The target is a LysR-family transcriptional regulator from Lactobacillus.

Target sequence: MIIMEINKLKTFVELASTLSFSKTAANLFINQSSVSKQIKSLERELNCELFIRAKRQIRMTEYAKILFPAAQKIIKLNDQALSDLRNCLQDRDDKIIIGVLPTFWNYSFFDQISNFKRQNPNLRIIIKEGEINYLTNLFQQGKLDFAFVRTTYGYKLRNLQLIMNLSVLV

Starting minibinder sequence: MSLFDFLFRRRRIRRGVEVAEVERDGRVVALILEFPDGNTLLVRNPDDPAKREKNERFADYHYEQWVEEAARRQ

Predicted starting complex, target first:
Amino acid sequence: MIIMEINKLKTFVELASTLSFSKTAANLFINQSSVSKQIKSLERELNCELFIRAKRQIRMTEYAKILFPAAQKIIKLNDQALSDLRNCLQDRDDKIIIGVLPTFWNYSFFDQISNFKRQNPNLRIIIKEGEINYLTNLFQQGKLDFAFVRTTYGYKLRNLQLIMNLSVLV
Amino acid sequence: MSLFDFLFRRRRIRRGVEVAEVERDGRVVALILEFPDGNTLLVRNPDDPAKREKNERFADYHYEQWVEEAARRQ
Repeated sequence: MIIMEINKLKTFVELASTLSFSKTAANLFINQSSVSKQIKSLERELNCELFIRAKRQIRMTEYAKILFPAAQKIIKLNDQALSDLRNCLQDRDDKIIIGVLPTFWNYSFFDQISNFKRQNPNLRIIIKEGEINYLTNLFQQGKLDFAFVRTTYGYKLRNLQLIMNLSVLV
Repeated sequence: MSLFDFLFRRRRIRRGVEVAEVERDGRVVALILEFPDGNTLLVRNPDDPAKREKNERFADYHYEQWVEEAARRQ
């Protein structure tokens, strides 16, 4: 029985795209020997060579060209299934990430957060403190749900709106 | 009624709070609330309804707290 492990397929697709073991290793955040081992293991399972070295270059074989579009679809479906499951499970580990300026730490704000937590015991509340540029950058990256800031340093509401519209939010 | 529904209809915005929308591809992805005291709140509006519901709960709670605080000072 042939079983194509998803991690080996991901390494295959990346190597097919870069044609470089070192670049593939860097892009996947693993060492180069792991890339080589995963590819050799996949070739062994499929009983065919997927890559050959020719004149110190790496080339796809005809078998790799057949596998490549199918591997991309398999990876996409696997990632989608895991994303769907993660989104469902993530609701059970609910969280809100709130950015605050250092000047927002006072009794009233702390009391508001404490009272909200008591009303929502299953909701994790994560506070990140920083200056306005740090907080707005995190917000633009989708790493905050809320940011408590002040616009006194040259940004009016419309200017901040324009900046945020030009930025990528996740 | 959520804070997003409240703010979009405008007739429920009171006490000098100004609102701006941040859009991507025709969808509102965030709100910017400017309170009369100069404080500004950025609120993310995620696509996932469950994540959105959590953000709406906190946003509604904070707005209600602000209204109560403003009433005491005014």

Every structure and outcome here comes from a model's prediction rather than an experiment.

We begin with Leu41Val, and the thing to know about it is that it greatly weakens the predicted interaction. The binder's Leu41 sits on its third strand, against the target's Phe146 and Phe148. With valine, the model finds no reliable way to dock the binder. Valine is still hydrophobic but is one carbon shorter, so it may fall short of those rings.

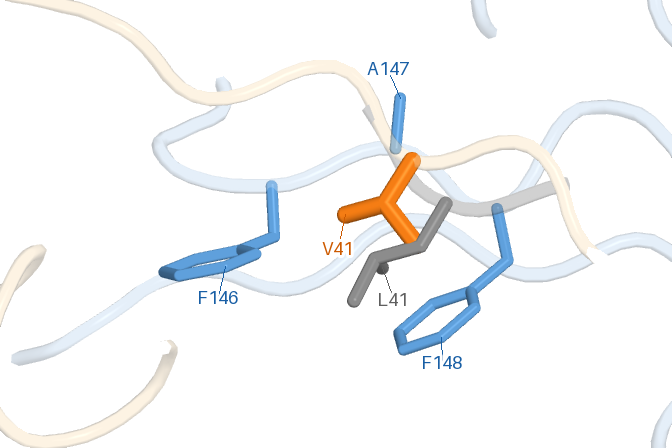
Leu41Val beside target Phe146, Ala147 and Phe148, with the old side chain gray, the new one orange and target residues blue. Each close-up shows one of several predicted models, with close polar atoms joined by dashes; a bond that most other predictions lack is treated as absent in the text.

For predicted binding, the next mutation, Leu42Gln, is very harmful. The binder's Leu42 forms a backbone hydrogen bond with target Ala147, while its side chain rests against that residue and Phe139. Glutamine leaves the binder without a convincing placement. It could make the same backbone bond, so the likelier trouble is a polar amide on a greasy surface.

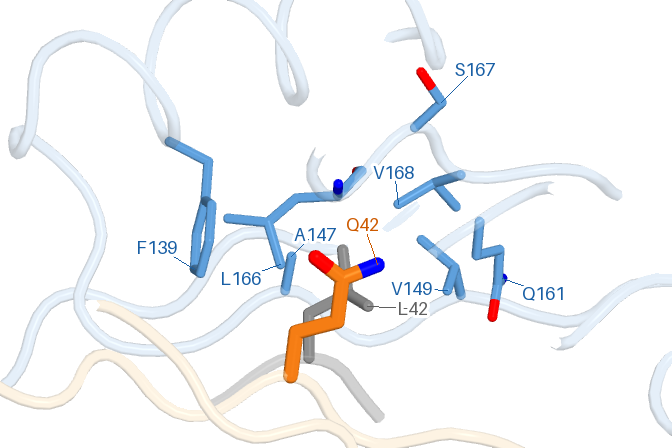
Leu42Gln with target residues including Phe139, Ala147 and Val149.

In our computational screen, Phe58Met is predicted to weaken binding sharply. Phe58, on the binder's second helix, nestles among the target's Ile98, Ile113, Phe116, Phe146 and Phe148. Methionine yields no dependable complex. Presumably a flexible chain cannot fill this hydrophobic pocket as a flat, rigid ring does.

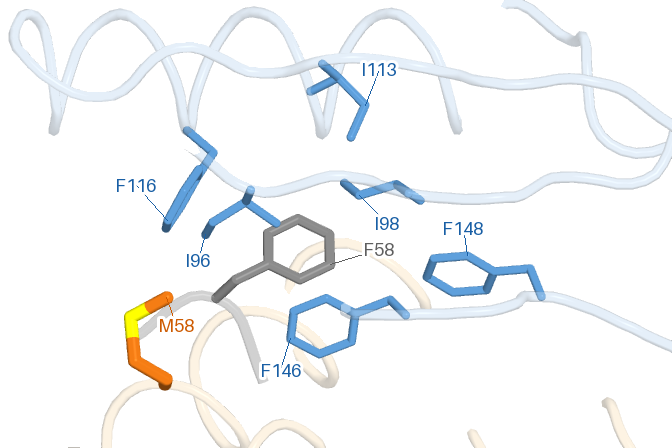
Phe58Met, overlaid on the parent's pose, among target residues including Ile98, Phe116, Phe146 and Phe148.

What matters about Lys54Asp is that it weakens the modelled interaction. Lys54, on the same binder helix, lies against target Asp94, Ile96 and Leu123 and forms a salt bridge with Asp94. Aspartate keeps no steady contact, and the binder docks differently. We can infer two costs: the long aliphatic stem is gone, and an attraction to Asp94 may have become a repulsion.

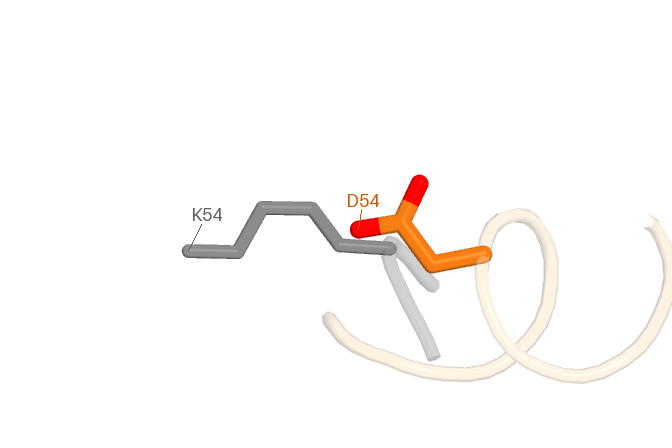
Lys54Asp, with the old binder overlaid on the new pose and no target residue near enough to draw.

For predicted binding, Ile32Met + Tyr61Phe is harmful. On the binder's second strand, Ile32 touches target Leu157, Leu160 and Gln161; methionine keeps only the leucines. On the second helix, Tyr61 leans on target Gln112 and Phe116 and hydrogen-bonds to the Gln112 backbone. Phenylalanine extends that packing to Asn115 and Gln119 but, lacking a hydroxyl, gives up the bond. The binder's Ala20 also loses target Leu157. The missing bond is a plausible cause, though either mutation could be responsible.

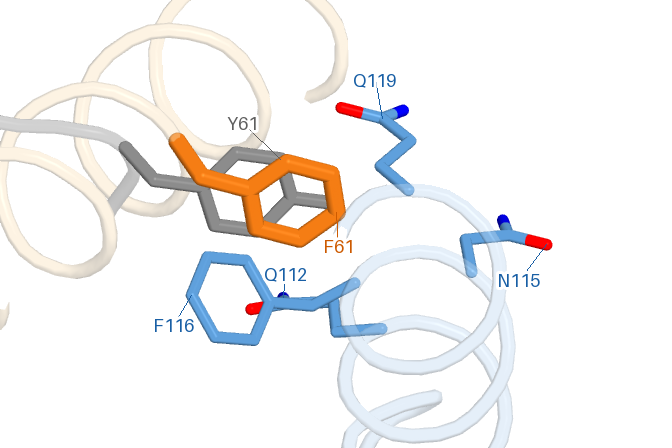
Tyr61Phe with target Gln112, Asn115, Phe116 and Gln119.

Our screen predicts much weaker binding for Asn39Ser + Phe58Met. In the parent sequence, Asn39 on the third strand hydrogen-bonds to target Arg150, and Phe58 occupies the hydrophobic pocket. The candidate has no trustworthy docking arrangement. Phe58Met has that effect alone, so we learn little about serine at position 39.

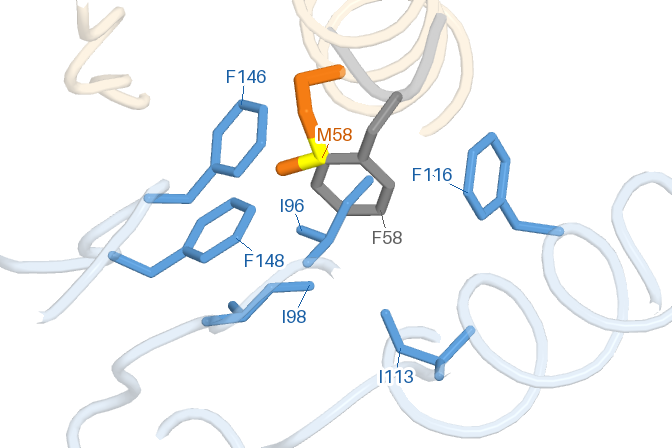
Phe58Met from this pair, overlaid on the parent's pose, with target residues including Ile113, Phe116 and Phe148.

The point about Phe58Ile is that it severely weakens the predicted interaction. Again the binder's ring leaves its pocket, and the model cannot settle on a complex. Isoleucine is strongly hydrophobic, but it is shorter and branches near the backbone, which suggests that shape and reach matter here too.

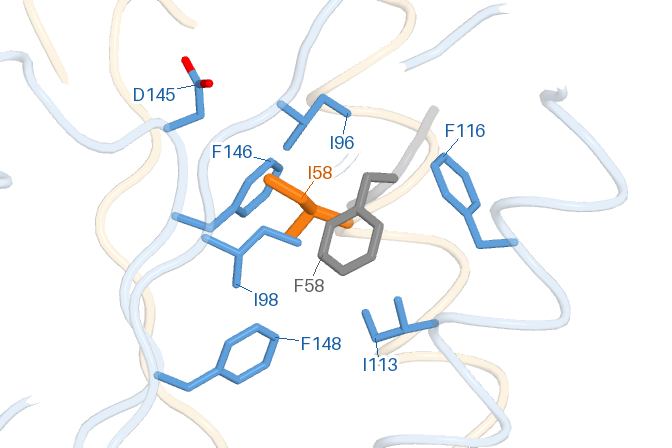
Phe58Ile, overlaid on the parent's pose, with target residues including Ile98, Phe116 and Phe146.

To computed binding, Phe58Ala is very damaging. Only a methyl group remains where the binder's ring met the target's isoleucines and phenylalanines, and no credible placement emerges. Taken together, methionine, isoleucine and alanine suggest that this pocket needs a large aromatic side chain.

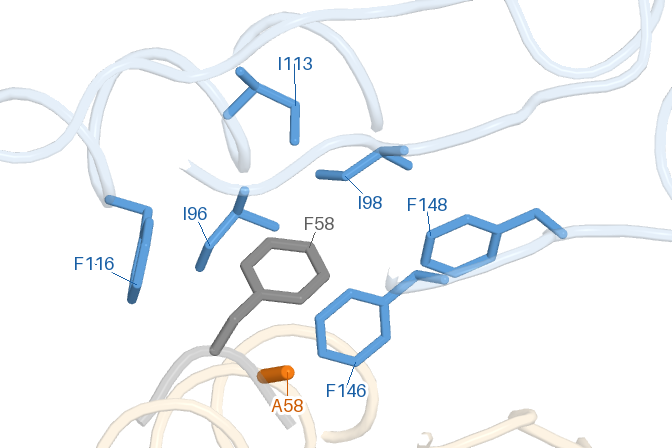
Phe58Ala, overlaid on the parent's pose, with target residues including Ile98, Ile113 and Phe148.

In the screen, Asp48Ser is predicted to weaken binding greatly. Asp48 lies in a binder loop and has no steady contact with the target, yet with serine the model no longer docks the binder reliably. The contacts do not explain this. Perhaps the aspartate helps shape the loop leading into the second helix.

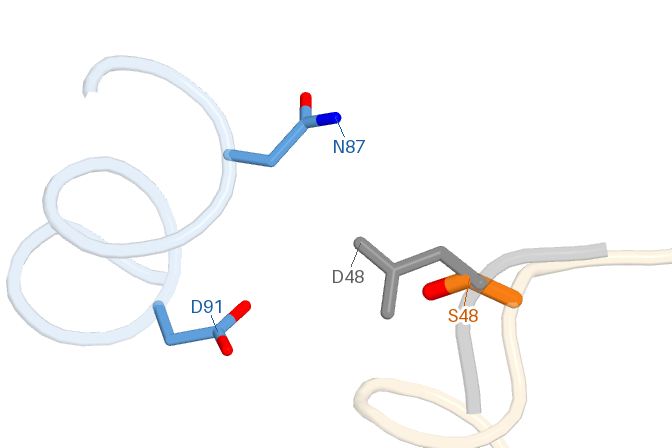
Asp48Ser, overlaid on the parent's pose, with target Asn87 and Asp91.

The thing to know about His62Tyr is that it strengthens the predicted interaction. His62, a helical turn beyond the binder's Phe58, hydrogen-bonds to target Gln112 and touches Phe148. Tyrosine gives up the bond and packs against both residues. Elsewhere, the binder's Lys51 gains contact with target Asp91, while its Ala20 loses Gln161. A larger aromatic ring may cover the edge of the pocket well enough to outweigh the lost bond. This candidate becomes the parent sequence.

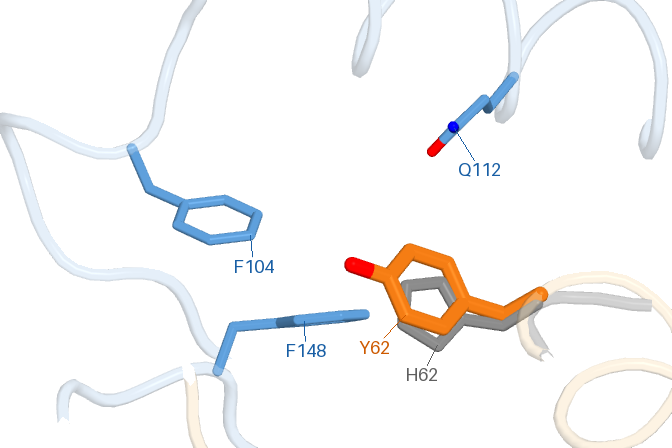
His62Tyr with target Phe104, Gln112 and Phe148.

For predicted binding, Arg24Gln + Leu41Arg is very harmful. In the new parent sequence, Arg24 on the first strand only grazes target Met164, whereas Leu41 still sits against Phe146 and Phe148. The candidate finds no convincing bound position. A charge in that hydrophobic patch is the natural suspect, given that even valine fares badly there, but the two mutations are not separated.

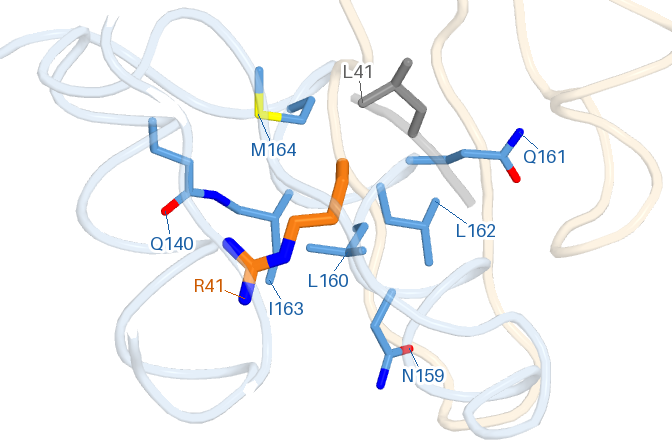
Leu41Arg, overlaid on the parent's pose, with target residues including Gln140, Leu160 and Met164.

Our screen predicts that Tyr61Leu weakens binding substantially. The binder's Tyr61 now hydrogen-bonds to target Asn115 as well as the Gln112 backbone, and packs against Gln112 and Phe116. Leucine retains only Phe116, and the binder's Phe58 loses a contact with target Ile96. Together with the earlier candidate carrying Tyr61Phe, this suggests that the site uses both the ring and its hydroxyl.

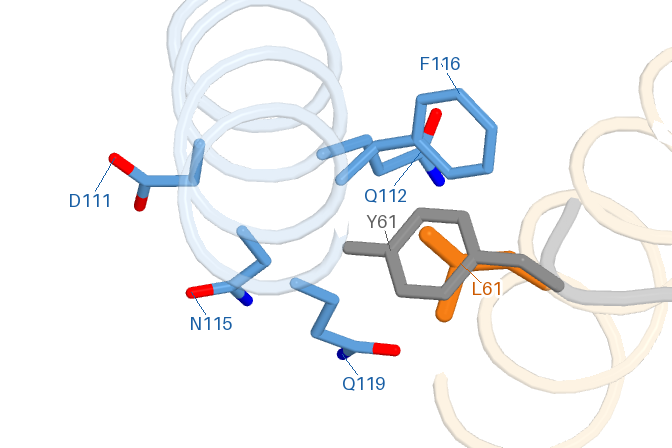
Tyr61Leu with target residues including Gln112, Asn115 and Phe116.

What to know about Phe4Leu is that it leaves the modelled interaction about the same. Position 4 is on the binder's first helix, and neither side chain steadily touches the target. The binder's Arg44 gains a hydrogen bond to the backbone of target Phe139, while its Lys51 and Ala59 lose Asp91 and Phe146, respectively. These shifts apparently amount to little, and we keep the parent sequence.

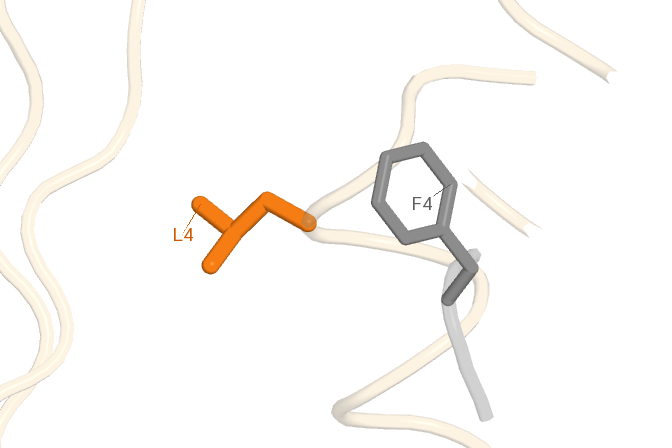
Phe4Leu, with the old binder overlaid on the new pose and no target residue close enough to show.

For predicted binding, Leu7Ala + Glu23Arg is beneficial. Position 7, on the binder's first helix, has no steady target contact before or after. On the first strand, Glu23 has none in the parent sequence either, and arginine only brushes target Ser167. The binder's Lys51 and Ala59 again lose target Asp91 and Phe146. These contacts do not account for the gain, and we cannot credit either mutation alone. Both pass into the parent sequence.

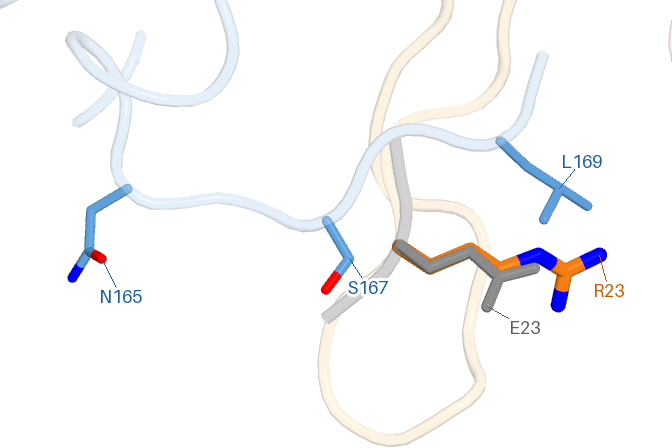
Glu23Arg with target Asn165, Ser167 and Leu169.

In our screen, Tyr63Leu is predicted to leave binding essentially unchanged. Although it follows Tyr61 and Tyr62 on the binder's helix, position 63 makes no steady target contact with either side chain, probably because it faces away. The binder's Lys54 loses its packing against target Asp94, at no evident cost. The mutation is not carried forward.

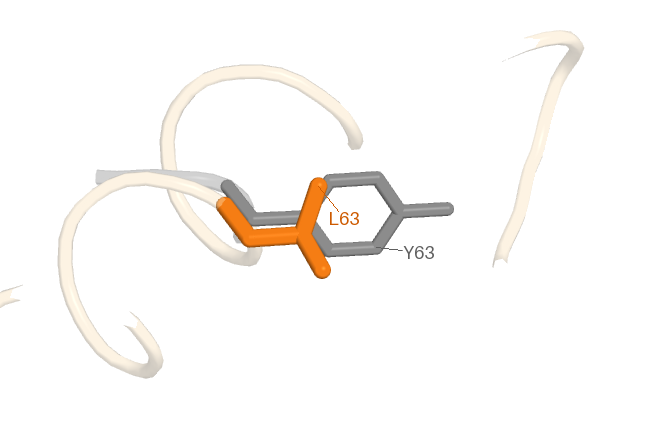
Tyr63Leu, with no target residue near enough to draw.

The best design overall therefore carries Leu7Ala + Glu23Arg + His62Tyr. It is predicted to bind far better than the starting design, and the model is confident of its interface.

Final sequence: MSLFDFAFRRRRIRRGVEVAEVRRDGRVVALILEFPDGNTLLVRNPDDPAKREKNERFADYYYEQWVEEAARRQ

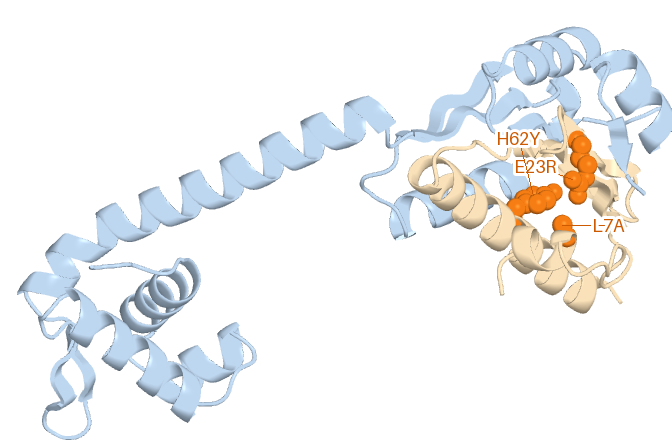
The final complex, with the target pale blue, the binder pale orange and the side chains that differ from the start as orange spheres.

So what does this target want? The predictions favor a binder strand that pairs with the target's backbone, through Thr40, Leu42 and Arg44 bonding to target Val149, Ala147 and Asp145. Along that strand they favor leucine at 41, against target Phe146 and Phe148, and leucine at 42, against Phe139 and Ala147.

On the binder's second helix, they favor phenylalanine at 58 to fill the hydrophobic pocket, tyrosine at 61 to lie on target Phe116 and bond to the Gln112 backbone, and tyrosine over histidine at 62, beside Phe148. At 54, near target Asp94, the long, positive lysine is preferred to aspartate.

The predictions argue against shortening Leu41, making position 42 polar, or trading the rings at 58 and 61 for nonaromatic side chains. Positions 4 and 63 accept leucine, but a lack of contacts does not make a position safe to change: the models favor keeping the binder's Asp48, and they favor Ala7 and Arg23 together for reasons the interface does not reveal.